Student: The target is bacterial ribosome-binding factor A: MRRVDEAVRQVIGDAVAGDLKDPRVGFVTVTDVRTSADLRQSRVYVSVLGRSGRPSNQAERETTLEGLRSAHGFLQGRLAGELRLKRTPTLEFLYDETTDRALRVDELIAQEEPS
The starting nanobody is: QVQLVESGGGLVQPGGSLRLSCAASGFTSGGVYIYAMGWFRQAPGQGLEAVAAIKLKSGYTYYADSVKGRFTISRDNSKNTLYLQMNSLRAEDTAVYYCAAATSYGGSGYGGFDYWGQGTLVTVSS

Here is the predicted structure of the unmutated complex.
Amino acid sequence: MRRVDEAVRQVIGDAVAGDLKDPRVGFVTVTDVRTSADLRQSRVYVSVLGRSGRPSNQAERETTLEGLRSAHGFLQGRLAGELRLKRTPTLEFLYDETTDRALRVDELIAQEEPS
Amino acid sequence: QVQLVESGGGLVQPGGSLRLSCAASGFTSGGVYIYAMGWFRQAPGQGLEAVAAIKLKSGYTYYADSVKGRFTISRDNSKNTLYLQMNSLRAEDTAVYYCAAATSYGGSGYGGFDYWGQGTLVTVSS
Repeated sequence: MRRVDEAVRQVIGDAVAGDLKDPRVGFVTVTDVRTSADLRQSRVYVSVLGRSGRPSNQAERETTLEGLRSAHGFLQGRLAGELRLKRTPTLEFLYDETTDRALRVDELIAQEEPS
Repeated sequence: QVQLVESGGGLVQPGGSLRLSCAASGFTSGGVYIYAMGWFRQAPGQGLEAVAAIKLKSGYTYYADSVKGRFTISRDNSKNTLYLQMNSLRAEDTAVYYCAAATSYGGSGYGGFDYWGQGTLVTVSS
């Protein structure tokens, strides 16, 4: 289970990062993947860079998810082609809500001391 | 270990130009998968702003509206170096500029931007 989730995360993360041409999909990273025990479904959680380096708003998130969902066949085909799985899971894209409550980029940069 | 080191900041007059550089190292060790790099800035008393970003594989670029047409992001794959060419500089461009890198998976930052440099100061003033 964990090994499959990491493999799906890497392949889908790389495909989303490099291969999608849909302008609705900007700078997106895969934060977590949870694949069912029967390998039929993978839930793919994503984080999206908002404008100005701040947390994305809900409209930006939904636009990104729409772009990812419209690319489902392409992404699933890439997963099938890159991995030698017995059955290629269907993909469900979800926004990772935990990233909204952590202002880590902004707070880390603003509070970083010289070292 | 991933390291990012910015350089090229300084004092420049309005209308002038500067080129920022970001030397990246450690991308090939420790299993880190970097898909994008970018420039962020923070002016005194302001929040962090994404200035420009580029996807390393495709070359796809993003620019903030405030810098579009004046700034150009680019990279040299052979040297693992990111550049920001800043032309037609204005007083409002005064800020500390940070280089950042994003992981394609395993990251927790927004868009995966988990690696940050120390920053380089750009001052646009007469």
How does it sit, numbering each chain sequentially?

Tutor: Every structure and outcome here is computed, not measured. Binder A36, A53, K55, Y60, Y62 and F113 gather around target F27, and binder K57 forms a salt bridge with target D19. CDR3 hydrogen-bonds to target strand residues T29, V30 and S47.

Student: Is the first step, A to W at position 53 with Y to W at position 110, a gain or a loss?

Tutor: Seemingly a large loss, with no reliable placement predicted. A53 originally touches target F27, while Y110 lies against target P55 and hydrogen-bonds to the D100 and A102 backbones. Either tryptophan may be too bulky. The start remains the baseline.

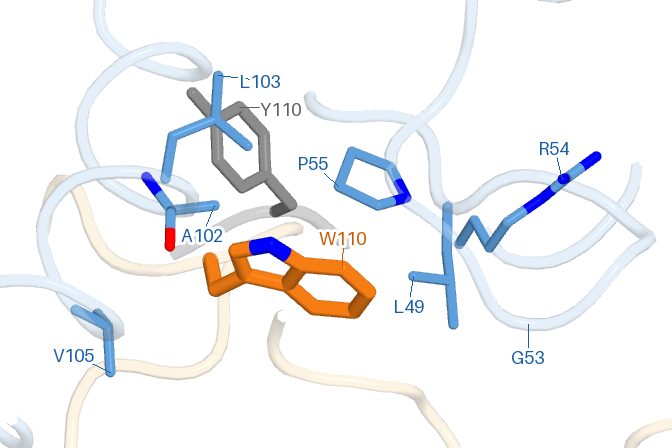
Y to W at position 110, old side chain gray and new orange, with target P55, A102 and L103 in blue. These views use one predicted model apiece and draw its polar contacts as dashes; the text goes by what most predictions agree on, which may be fewer bonds.

Student: What's the verdict on G to Y at position 109?

Tutor: Neutral: predicted binding is about unchanged. A backbone hydrogen bond to target S47 gives way to contact with target L103, perhaps an even trade. Glycine stays.

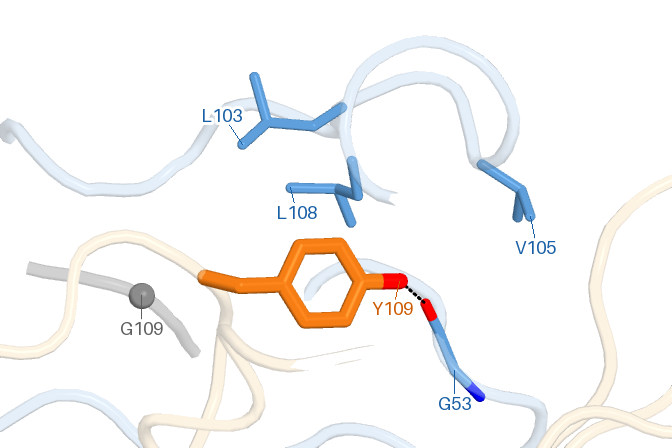
G to Y at position 109, with target L103, V105 and L108.

Student: Is K to L at position 55 with Y to R at position 62 better, worse or the same?

Tutor: Predicted worse, so both are dropped. The original residues flank target F27, and K55 bonds to the target's G26 backbone. The variant has no dependable placement, and neither swap can be blamed alone.

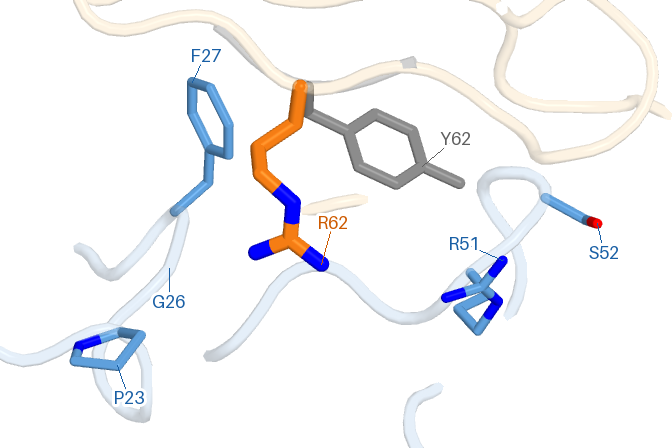
Y to R at position 62, overlaid on the earlier pose, with target F27, R51 and S52.

Student: Does G to I at position 111 help or hurt?

Tutor: It helps predicted binding and joins the baseline. Glycine's backbone bond to target S47 gives way to packing against target S47, L49 and P55, plus backbone bonds to T29 and T99. The branched hydrophobic side chain probably fills spare room, though the binder also shifts, exchanging contacts elsewhere.

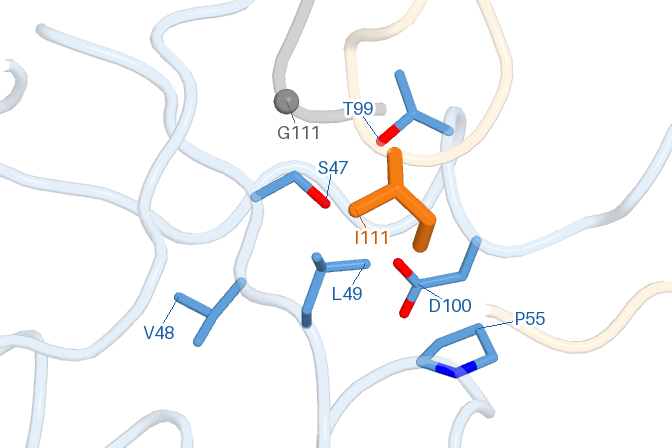
G to I at position 111, the old binder overlaid on the new pose, with target S47, L49 and P55.

Student: Gain or loss for Y to F at position 35 with D to N at position 114?

Tutor: A predicted gain, and both carry forward. Without its hydroxyl, residue 35 loses a bond to the target's V30 backbone and rests against target helix residues Q10, G13 and D14. N114 grazes target R9 and Q111, where aspartate has no lasting contact. This step cannot divide the credit.

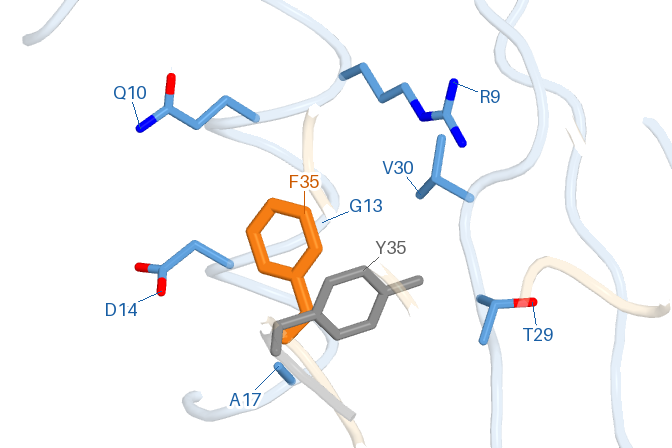
Y to F at position 35, with target Q10, G13 and D14.

Student: What's the verdict on K to W at position 55?

Tutor: Unfavourable, with far weaker predicted binding. Lysine lies along target A17 and F27 and bonds to the V16 backbone. Tryptophan yields no trustworthy pose, perhaps because this spot needs a slender, flexible donor. Lysine stays.

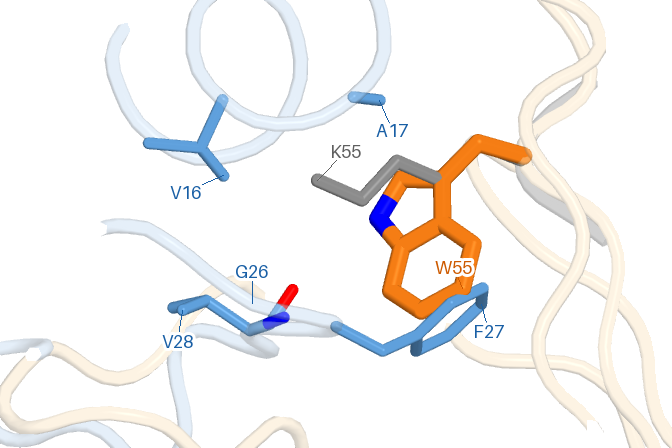
K to W at position 55, overlaid on the earlier pose, with target V16, A17 and F27.

Student: How does K to W at position 57 compare with the baseline?

Tutor: Far worse in the prediction, so it is discarded. Lysine forms salt bridges with target D14 and D19, despite the target's positive R78 nearby. Tryptophan only brushes target A17 and G18, and losing the charge pairing is the likely cost.

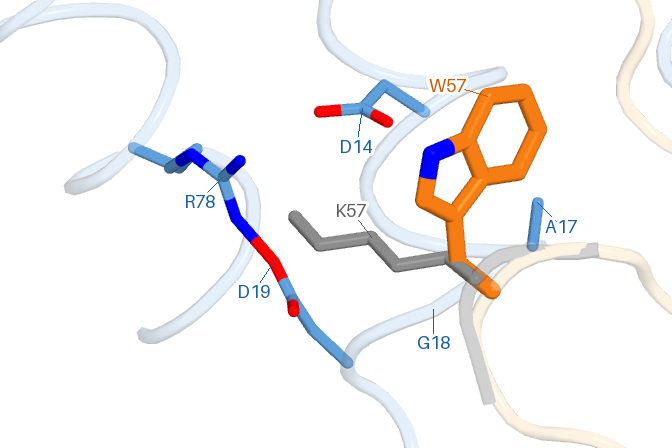
K to W at position 57, with target D14, D19 and R78.

Student: Say whether S to A at position 108 helps or hurts.

Tutor: Neither, as modelled. Serine skims target T31 and T99, while alanine settles against T31. The hydroxyl seems to matter little here, and the baseline stands.

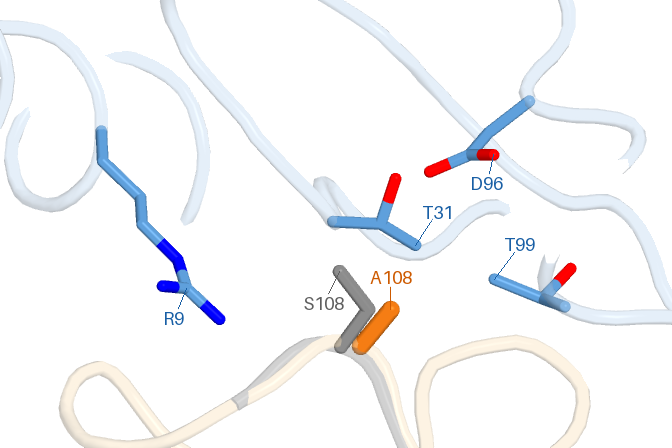
S to A at position 108, with target T31 and T99.

Student: Is K to V at position 55 with Y to G at position 60 a gain or a loss?

Tutor: A large predicted loss, and neither is kept. Both original side chains touch target F27, and the variant finds no convincing placement. Shortening them plausibly uncovers that ring and removes lysine's hydrogen bond.

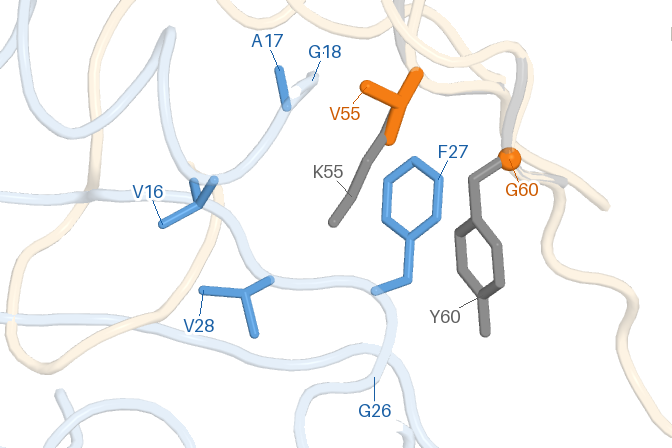
K to V at position 55 and Y to G at position 60, overlaid on the earlier pose, with target A17 and F27.

Student: And the verdict on I to V at position 54?

Tutor: Neutral, with similar expected binding. Either residue scarcely reaches target F27, so trimming a carbon probably costs little. Isoleucine stays.

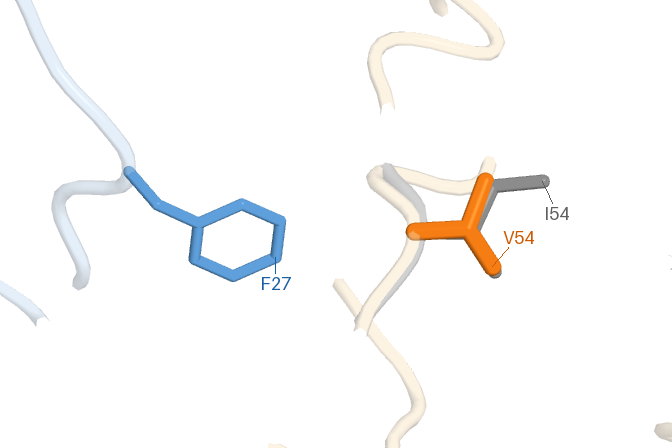
I to V at position 54, with target F27.

Student: Better, worse or the same for F to L at position 35 with G to Y at position 109?

Tutor: Predicted far worse, with no settled pose, so the baseline holds. Leucine may fit target Q10, G13 and D14 less well than a flat ring. G109 only grazes the target, but tyrosine's earlier harmlessness there predates the pose shift, so either swap could be responsible.

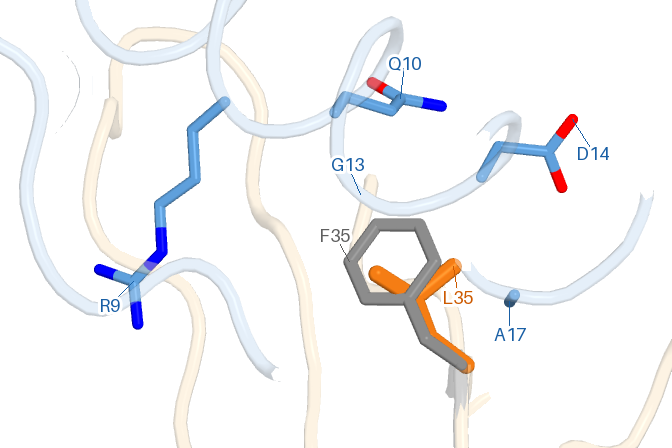
F to L at position 35, overlaid on the earlier pose, with target Q10, G13 and D14.

Student: Does I to L at position 54 help or hurt?

Tutor: Neither, by prediction. Leucine, like isoleucine, makes only glancing contact with target F27, so branching seems unimportant. The baseline is unchanged.

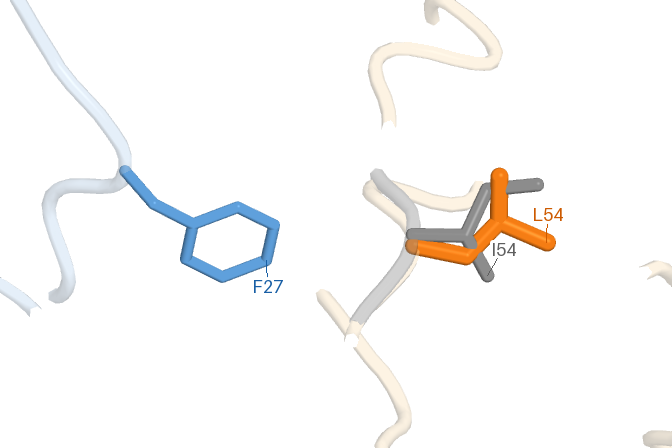
I to L at position 54, with target F27.

Student: Gain or loss for I to F at position 54 with Y to G at position 62?

Tutor: A large computed loss, leaving the placement uncertain, and both are dropped. In the baseline, Y62 touches target F27, L49 and G50 and bonds to the G50 and G53 backbones. Removing it looks costly, though a bulky ring at the peripheral position 54 could also disturb CDR2.

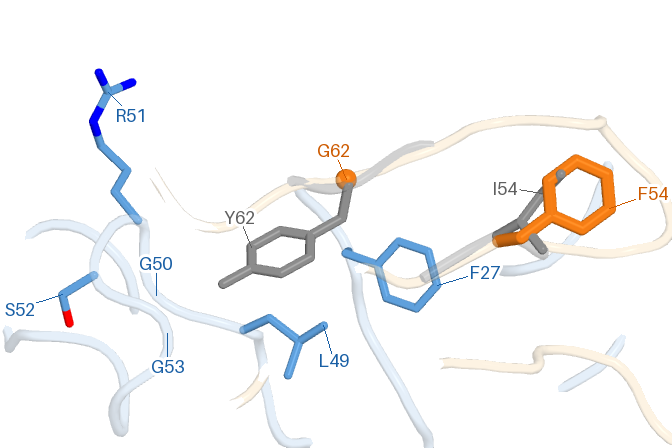
Y to G at position 62 and I to F at position 54, overlaid on the earlier pose, with target F27, L49 and G50.

Student: What's the verdict on A to D at position 36?

Tutor: Favourable: predicted binding improves, making this the baseline. Both residues touch target F27, so the local contacts don't explain it. Elsewhere, binder G47 and S58 gain backbone bonds to target R54 and A17 respectively, while binder K55 loses its bond to target V16. A subtle resettling may be responsible.

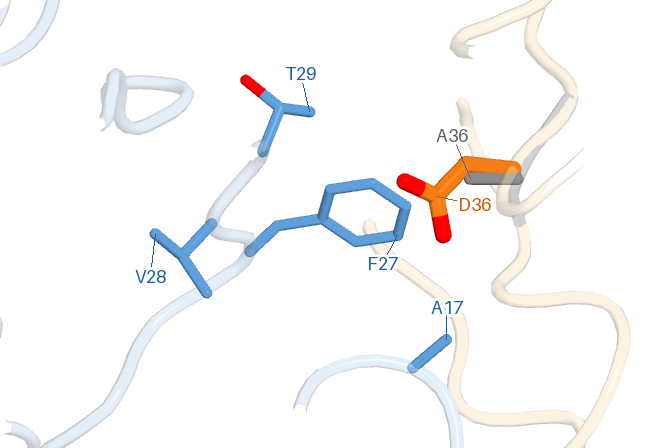
A to D at position 36, with target F27, V28 and T29.

Student: Is N to D at position 114 better, worse or the same?

Tutor: Worse, as predicted, so asparagine stays. It skims target R9 and E112, whereas aspartate holds no steady contact, and binder bonds to target R54 and D96 disappear. Repulsion from E112 is one possible cause. This reversal suggests that N114 contributes in its own right.

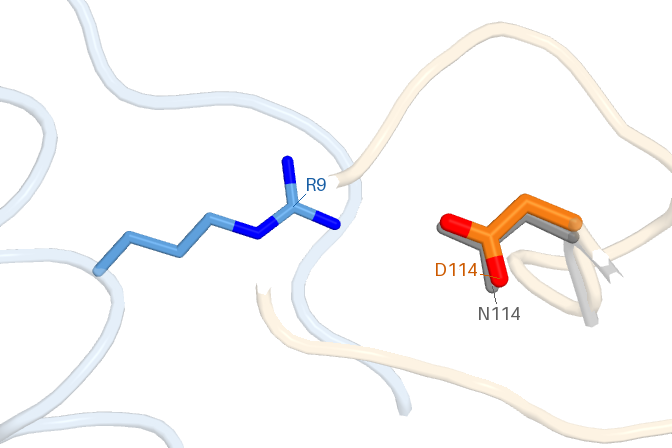
N to D at position 114, with target R9.

Student: Which design is best overall?

Tutor: The one carrying F35, D36, I111 and N114: QVQLVESGGGLVQPGGSLRLSCAASGFTSGGVYIFDMGWFRQAPGQGLEAVAAIKLKSGYTYYADSVKGRFTISRDNSKNTLYLQMNSLRAEDTAVYYCAAATSYGGSGYIGFNYWGQGTLVTVSS
It is predicted to bind far better than the start, with moderate confidence in its interface.

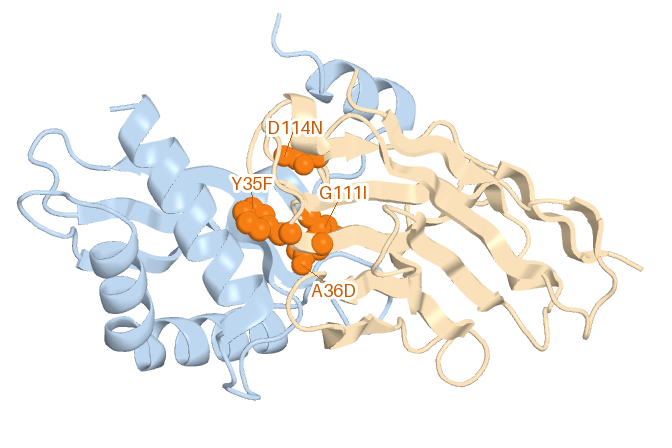
The final complex, target pale blue and binder pale orange, with side chains that differ from the start as orange spheres.

Student: What does this target want from a binder?

Tutor: The predictions favor surrounding target F27 with binder D36, a small A53, a flexible K55 and aromatic Y60 and Y62. They also favor a positive K57 facing target D14 and D19, a hydrophobic I111 against target L49 and P55, and neutral asparagine over aspartate at binder position 114. A ring at position 35 seems to suit the target helix, although positions 35, 53, 60, 62 and 110 are judged only from paired swaps.

Conservative swaps at binder positions 54 and 108 make little predicted difference. The changes to avoid are tryptophan in place of either lysine, 55 or 57, and combinations that crowd or strip the side chains around target F27.